# Shaping a nanobody against ribosome-binding factor A

The target was ribosome-binding factor A from Myxococcota: MADVKRSTRVAESLREELASLVSLELGDPRLVGVIIARVDLTDDLRFAKIYIRIMQTTVTEEDQKRALEGLARASGFLRREVTTRLSLRAAPELRFLYDAGQDARQRVEELLHEIDTDQKKKK

The starting nanobody, numbered sequentially along its chain, was: QVQLQESGGGLVQAGGSLRLSCAASGNISRVFYMGWYRQAPGKEREFVAAIDPLDDTNYADSVKGRFTISRDNAKNTVYLQMNSLKPEDTAVYYCASGRGRYWGQGTQVTVSS

Structure prediction before any mutation:
Amino acid sequence: MADVKRSTRVAESLREELASLVSLELGDPRLVGVIIARVDLTDDLRFAKIYIRIMQTTVTEEDQKRALEGLARASGFLRREVTTRLSLRAAPELRFLYDAGQDARQRVEELLHEIDTDQKKKK
Amino acid sequence: QVQLQESGGGLVQAGGSLRLSCAASGNISRVFYMGWYRQAPGKEREFVAAIDPLDDTNYADSVKGRFTISRDNAKNTVYLQMNSLKPEDTAVYYCASGRGRYWGQGTQVTVSS
Repeated sequence: MADVKRSTRVAESLREELASLVSLELGDPRLVGVIIARVDLTDDLRFAKIYIRIMQTTVTEEDQKRALEGLARASGFLRREVTTRLSLRAAPELRFLYDAGQDARQRVEELLHEIDTDQKKKK
Repeated sequence: QVQLQESGGGLVQAGGSLRLSCAASGNISRVFYMGWYRQAPGKEREFVAAIDPLDDTNYADSVKGRFTISRDNAKNTVYLQMNSLKPEDTAVYYCASGRGRYWGQGTQVTVSS
């Protein structure tokens, strides 16, 4: 516990608090189904990349844009609240990004399955 | 712990108006999404209106254009202005926060023909 880097501990707390705020305290319909997947926070605690996903079967680029716009609109509120909840000396800058890595990993797994199936047919 | 206290209910003639208030107290520093639900006798509790910290409002279709939700952050109070009241609006009105985590005791609204 004491050996974990402070920015790593704060990043996980930031993820938890943002998830709670977005799901429980904001009524913007563009934010329905938004998940806070991961937070990358700089060592000085001044800048955070907030990676999001959307809980739905197919996520289009327009869906991603709407969610990111809703979060950008709420950014001032979210910054103030996480700063208060985490007792930070200054509010970190928040940049919201869609977590395309989950979709890419799923596609790689699908391709690997197709390759494995093709190799079995050659046998 | 969050305490919610409703006021402003009563008896009113159809076409009339009432304003409900919900004062929040206790550990309210982390509670921002607030709203109103209602329950008529023999029916399930239904959503009426809600407001978030960015003043985004939502209304049930049955009350759109007649009811307005607002808040006064200095008083930690949310209001429901109810105009053009109908007998169908007769119910106990409950203030809620935390998307139903905290509830008030309710205030009776009765709309007579």

All structures and binding outcomes here were computed by a prediction model, and none was measured.

## The binder loops around target residues 23 to 28

Step 1 made the CDR1 replacements I28->T, F32->R and Y33->T, and predicted binding was much weaker. The binder's F32 had rested against target E25, F77 and E81, and its Y33 against E25, L26 and G27, while I28 had no stable partner. The variant could not be placed reliably, perhaps because two aromatic rings went at once.

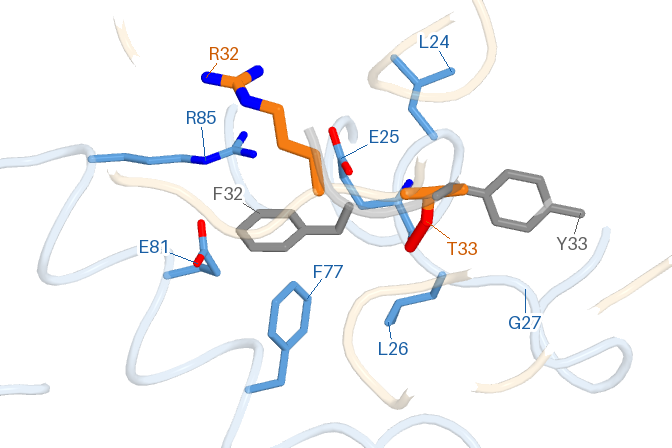
Y33->T and F32->R near target E25, L26, F77 and E81, with old side chains in gray, new ones in orange and target residues in blue. Here and below, any dashes link polar atoms that lie close in one sampled model; some don't hold up in repeat predictions, and the text doesn't count them.

In step 2, R30->F, P53->L and R99->T weakened the modelled interaction greatly. Binder R30 had formed a salt bridge with target E17, and P53 had touched the target's hydrophobic L26 and F77. In CDR3, R99 had hydrogen-bonded to the target backbone at S23, L24 and L26, a reach that threonine is unlikely to match. No dependable complex emerged.

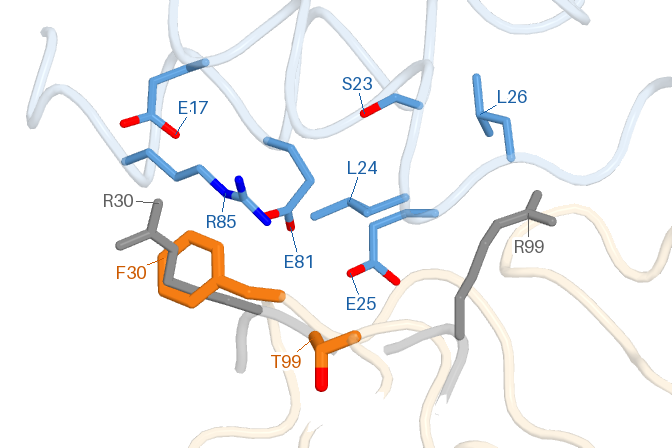
R99->T and R30->F beside target E17, S23, L24 and R85.

Step 3 combined D52->R, P53->R and L54->M in CDR2 and was expected to hurt badly. Binder D52 had lain against target L26 and G27, hydrogen-bonding to the G27 backbone, and L54 had leaned on target R73 and A74. Two long arginines may have crowded this close fit, though the new arrangement was uncertain.

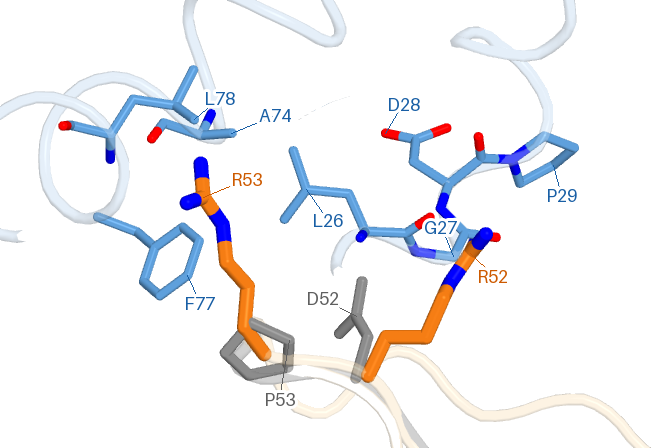
D52->R and P53->R near target L26, G27 and F77.

With F32->L, D56->G and R99->A in step 4, predicted binding fell steeply and no clear binding position remained. Glycine could not keep D56's salt bridge to target R73, alanine lacked R99's hydrogen-bonding group, and leucine replaced the ring beside target F77. The starting sequence remained the working design.

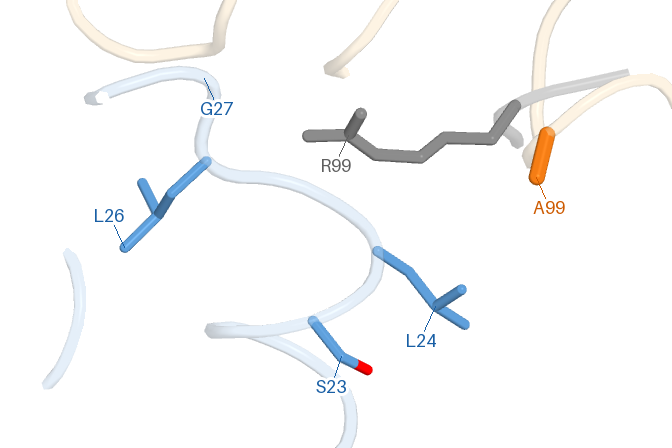
R99->A beside target S23, L24 and L26.

## Charged neighbours on the target: E25, D28, E81 and R85

Step 5 tried F32->K, D56->I and T57->I, and predicted binding was stronger. K32 still lay against target E25 and F77 and added a salt bridge to E81. D56 had paired with target R73 but sat near the similarly charged D28, whereas neutral I56 nestled against both. I57, like the threonine before it, made no lasting contact.

Better charge matching may have outweighed the losses, which included binder L54's contacts with target R73 and Y33's with target L26. This became the working design.

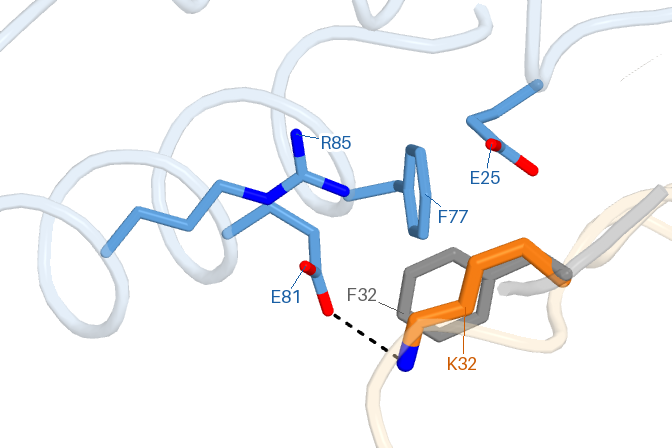
F32->K among target E25, F77 and E81.

Step 6 brought S29->F, R30->G and G98->S, which together were expected to help. R30 had held its positive charge close to target R85, while G30 made a backbone hydrogen bond to it. S98 hydrogen-bonded to target E25, which glycine had only grazed, and F29 just brushed target E81. Less repulsion and better polar pairing plausibly both contributed, and all three replacements were carried forward.

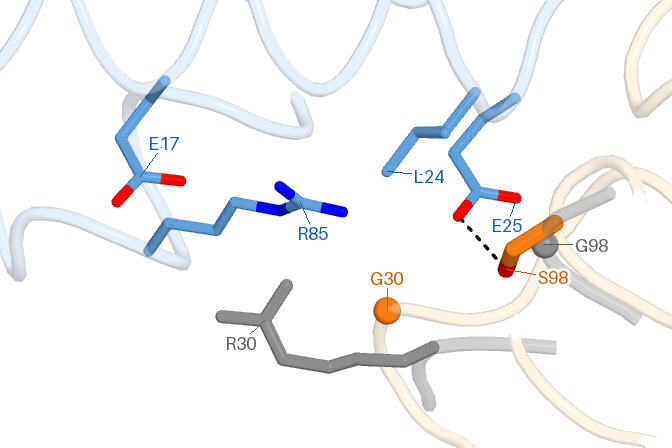
R30->G and G98->S near target E17, E25 and R85.

## CDR2 and CDR3 along the target backbone

After D52->Y and R101->F in step 7, the modelled interaction was far weaker, with no trustworthy placement. R101 had merely skimmed target L24, so the likelier cause was putting a bulky ring where D52 had fitted against target L26 and G27.

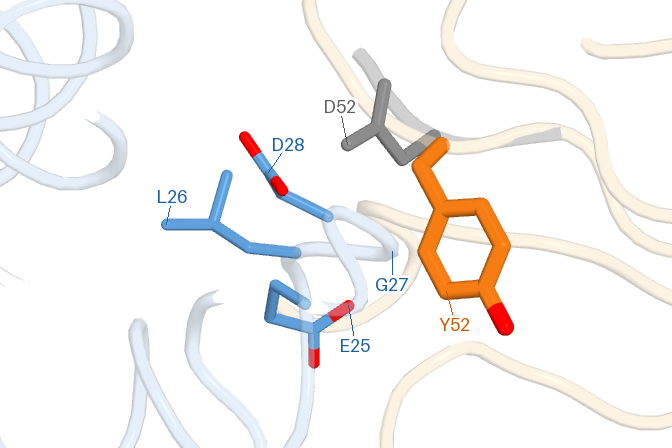
D52->Y beside target L26, G27 and D28.

Step 8, with F29->Y, S98->G and R99->S, sharply reduced predicted binding and left the complex ill-defined. F29 had been peripheral, but the other replacements removed the side chain bonded to target E25 and shortened the one reaching the S23 and L26 backbone.

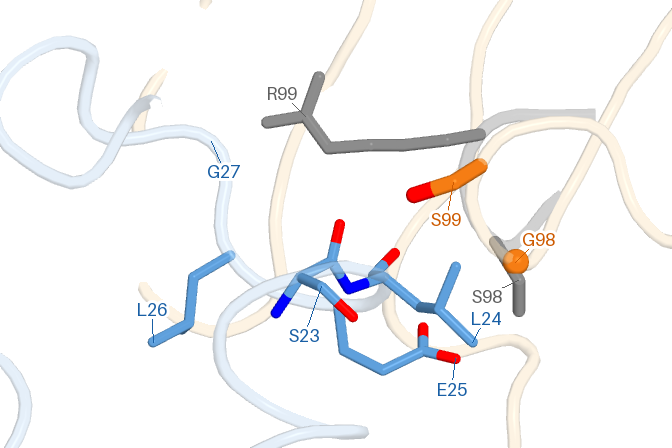
R99->S and S98->G near target S23, E25 and L26.

R99->I and R101->S, in step 9, were expected to hurt considerably. No reliable structure resulted, but an isoleucine side chain cannot donate hydrogen bonds to the target's backbone. Since R101 had made so little contact, suspicion fell mainly on losing R99.

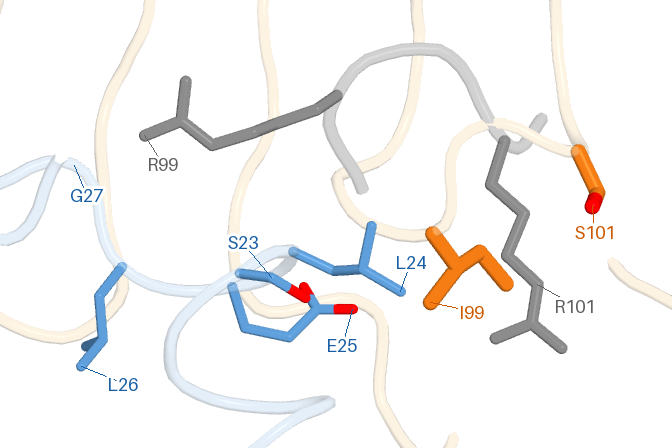
R99->I and R101->S beside target S23, L24 and L26.

Step 10 introduced L54->G, R99->K and R101->P, and predicted binding was much weaker, without a settled position. Lysine kept the charge but lacked arginine's broad set of hydrogen-bond donors. That might have mattered, as might losing L54's contact with target A74 or constraining CDR3 with proline.

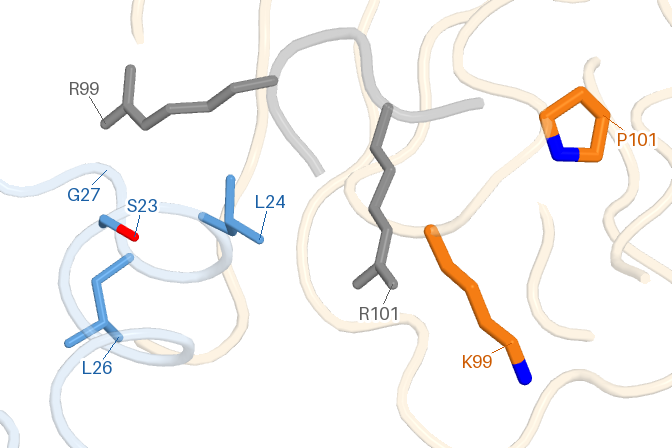
R99->K and R101->P near target S23, L24 and L26.

In step 11, Y33->K, D52->N and I56->D made the modelled interaction far weaker and its geometry doubtful. They removed the ring lying on target E25 and G27, altered G27's hydrogen-bond partner and returned a negative charge to the position beside target D28. Any of these could have been costly.

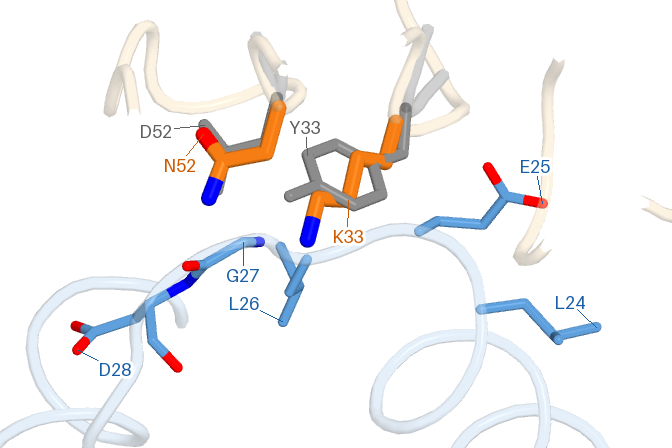
Y33->K and D52->N along target E25, L26 and G27.

Step 12 used D52->G, I56->M and S98->R, and predicted binding dropped heavily. Glycine left no side chain to meet target L26 and G27, and arginine may have been too large for serine's place beside target E25. The complex was too uncertain to confirm either idea.

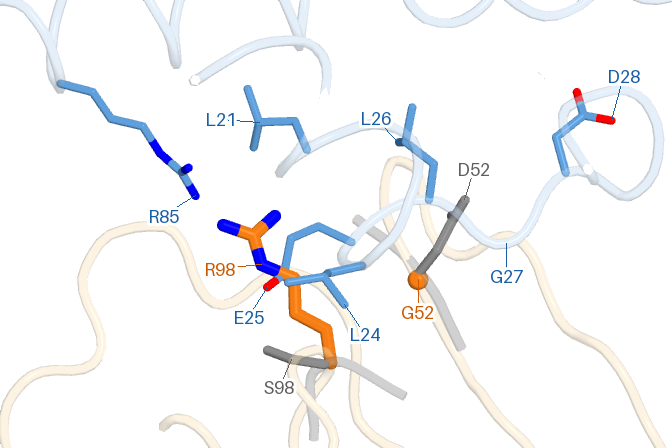
S98->R and D52->G near target E25, L26 and G27.

## CDR1 and the surroundings of target E25

G30->K, V31->N and S98->L, in step 13, were expected to hurt substantially. K30 lost glycine's backbone bond to target R85, N31 only grazed target F77, and L98 could not keep serine's hydrogen bond to E25. Binder K32 gained a salt bridge to target E25 but lost a backbone bond to it and its contact with F77, while P53 slipped off target L26.

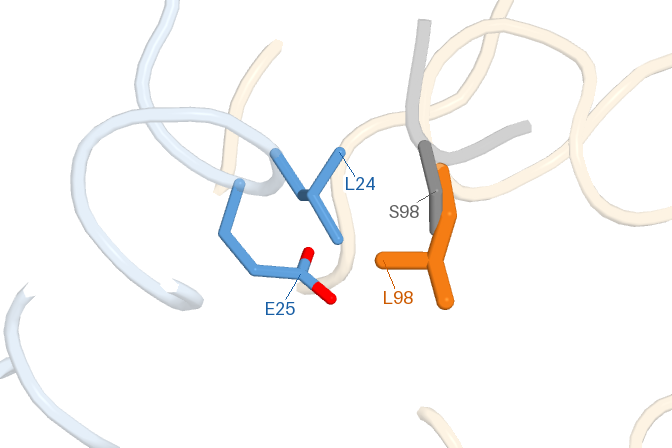
S98->L beside target L24 and E25.

Step 14 made K32->S, I56->D and S98->G, leaving predicted binding much weaker. S32 hydrogen-bonded to target E25, but lysine's contacts with F77 and E81 vanished, as did S98's bond to E25 and G30's to target R85. D56 regained its salt bridge with target R73 along with the unfavourable neighbour D28, apparently too little compensation.

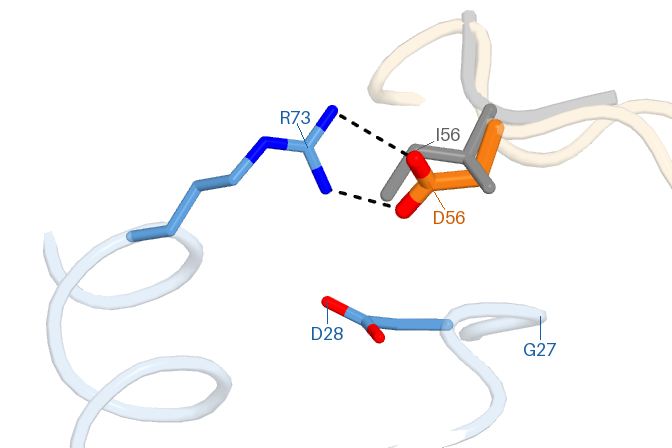
I56->D near target D28 and R73.

With G30->Y and V31->R in step 15, the modelled interaction got stronger. V31 had scarcely reached target E25, whereas R31 lay against target E81 and formed a salt bridge with it. Binder K32 left target F77 and E81 and exchanged its backbone bond to E25 for a salt bridge. Y30 gave up the bond to target R85 and found no steady partner.

Giving each of the two glutamates its own positive partner probably outweighed having both R31 and K32 near target R85. This variant became the working design.

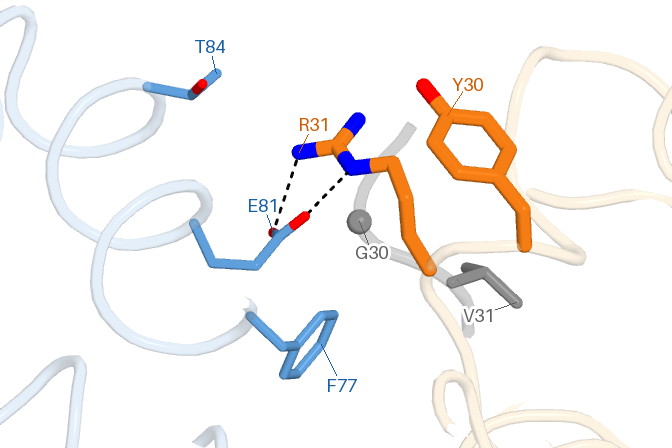
V31->R and G30->Y near target F77, E81 and T84.

Step 16 tested R31->E, R99->V and R101->K, and predicted binding was far weaker. The binder could not be placed with confidence. E31 would presumably repel target E81, and valine could not reproduce R99's hydrogen bonds.

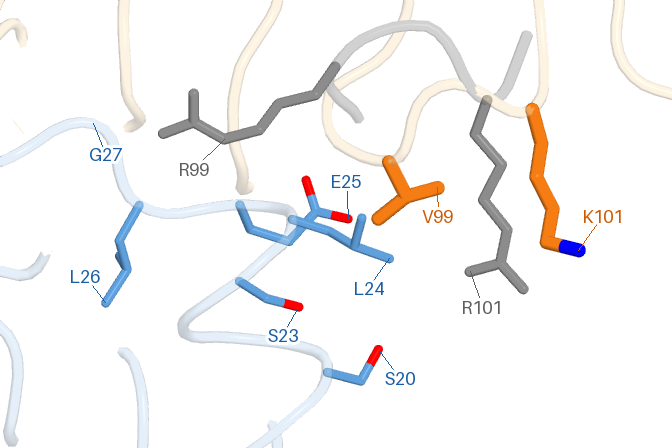
R99->V and R101->K beside target S23, L24 and L26.

In step 17, Y33->K, S98->R and R99->N greatly weakened the modelled interaction. K33 held on to target E25 but lost tyrosine's contact with G27. R98 and N99 only brushed target L24, so their predecessors' hydrogen bonds were gone. Despite its charge, R98 formed no salt bridge with E25.

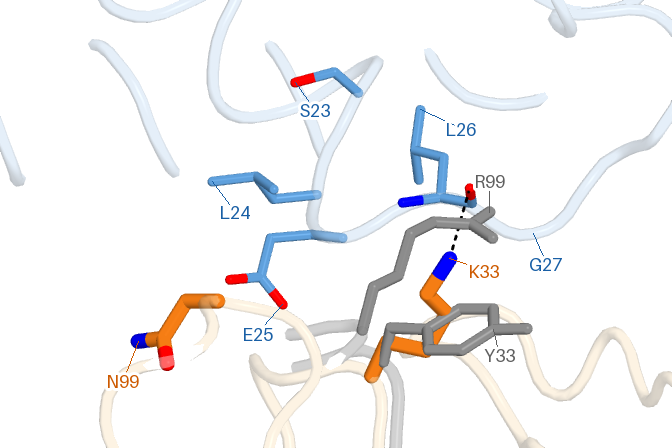
Y33->K and R99->N along target S23, L24, E25 and G27.

## The whole interface

The best design came from step 15, with a confidently modelled interface and much stronger predicted binding than the start. It carried S29->F, R30->Y, V31->R, F32->K, D56->I, T57->I and G98->S.

Its sequence was: QVQLQESGGGLVQAGGSLRLSCAASGNIFYRKYMGWYRQAPGKEREFVAAIDPLDIINYADSVKGRFTISRDNAKNTVYLQMNSLKPEDTAVYYCASSRGRYWGQGTQVTVSS

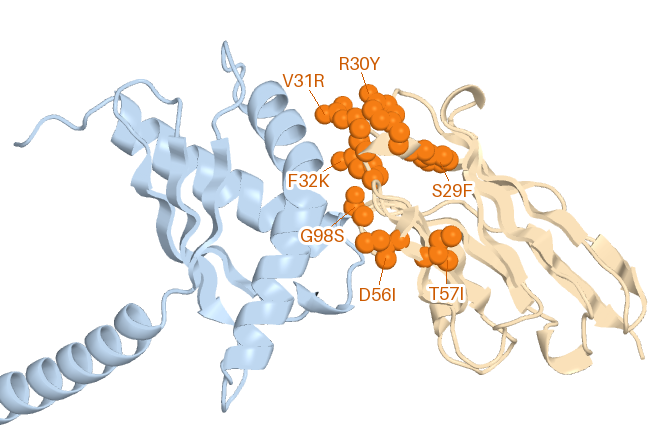
The final complex, with the target in pale blue, the binder in pale orange and side chains that differ from the start as orange spheres.

The predictions favored a binder that gripped the target's backbone from S23 to G27. On the binder, that meant arginine at 99 bonding to S23 and L26, compact polar D52 and N58 bonding to G27, and an aromatic Y33 lying across E25 and G27. Every variant that replaced R99, D52 or Y33 had much weaker predicted binding, although no replacement was ever tested alone.

Around that core, they favored positive side chains at binder positions 31 and 32 for target E81 and E25, and a small hydrogen-bond donor at 98. Nonpolar P53, L54 and I56 suited target F77, A74 and the D28 and R73 pair, respectively. Binder positions 29, 30 and 57 ended with little or no contact, so their value was unclear. The modelled outcomes argued against bulk at 98, negative charge at 31 or 56, and giving up the side chains that held the target's backbone.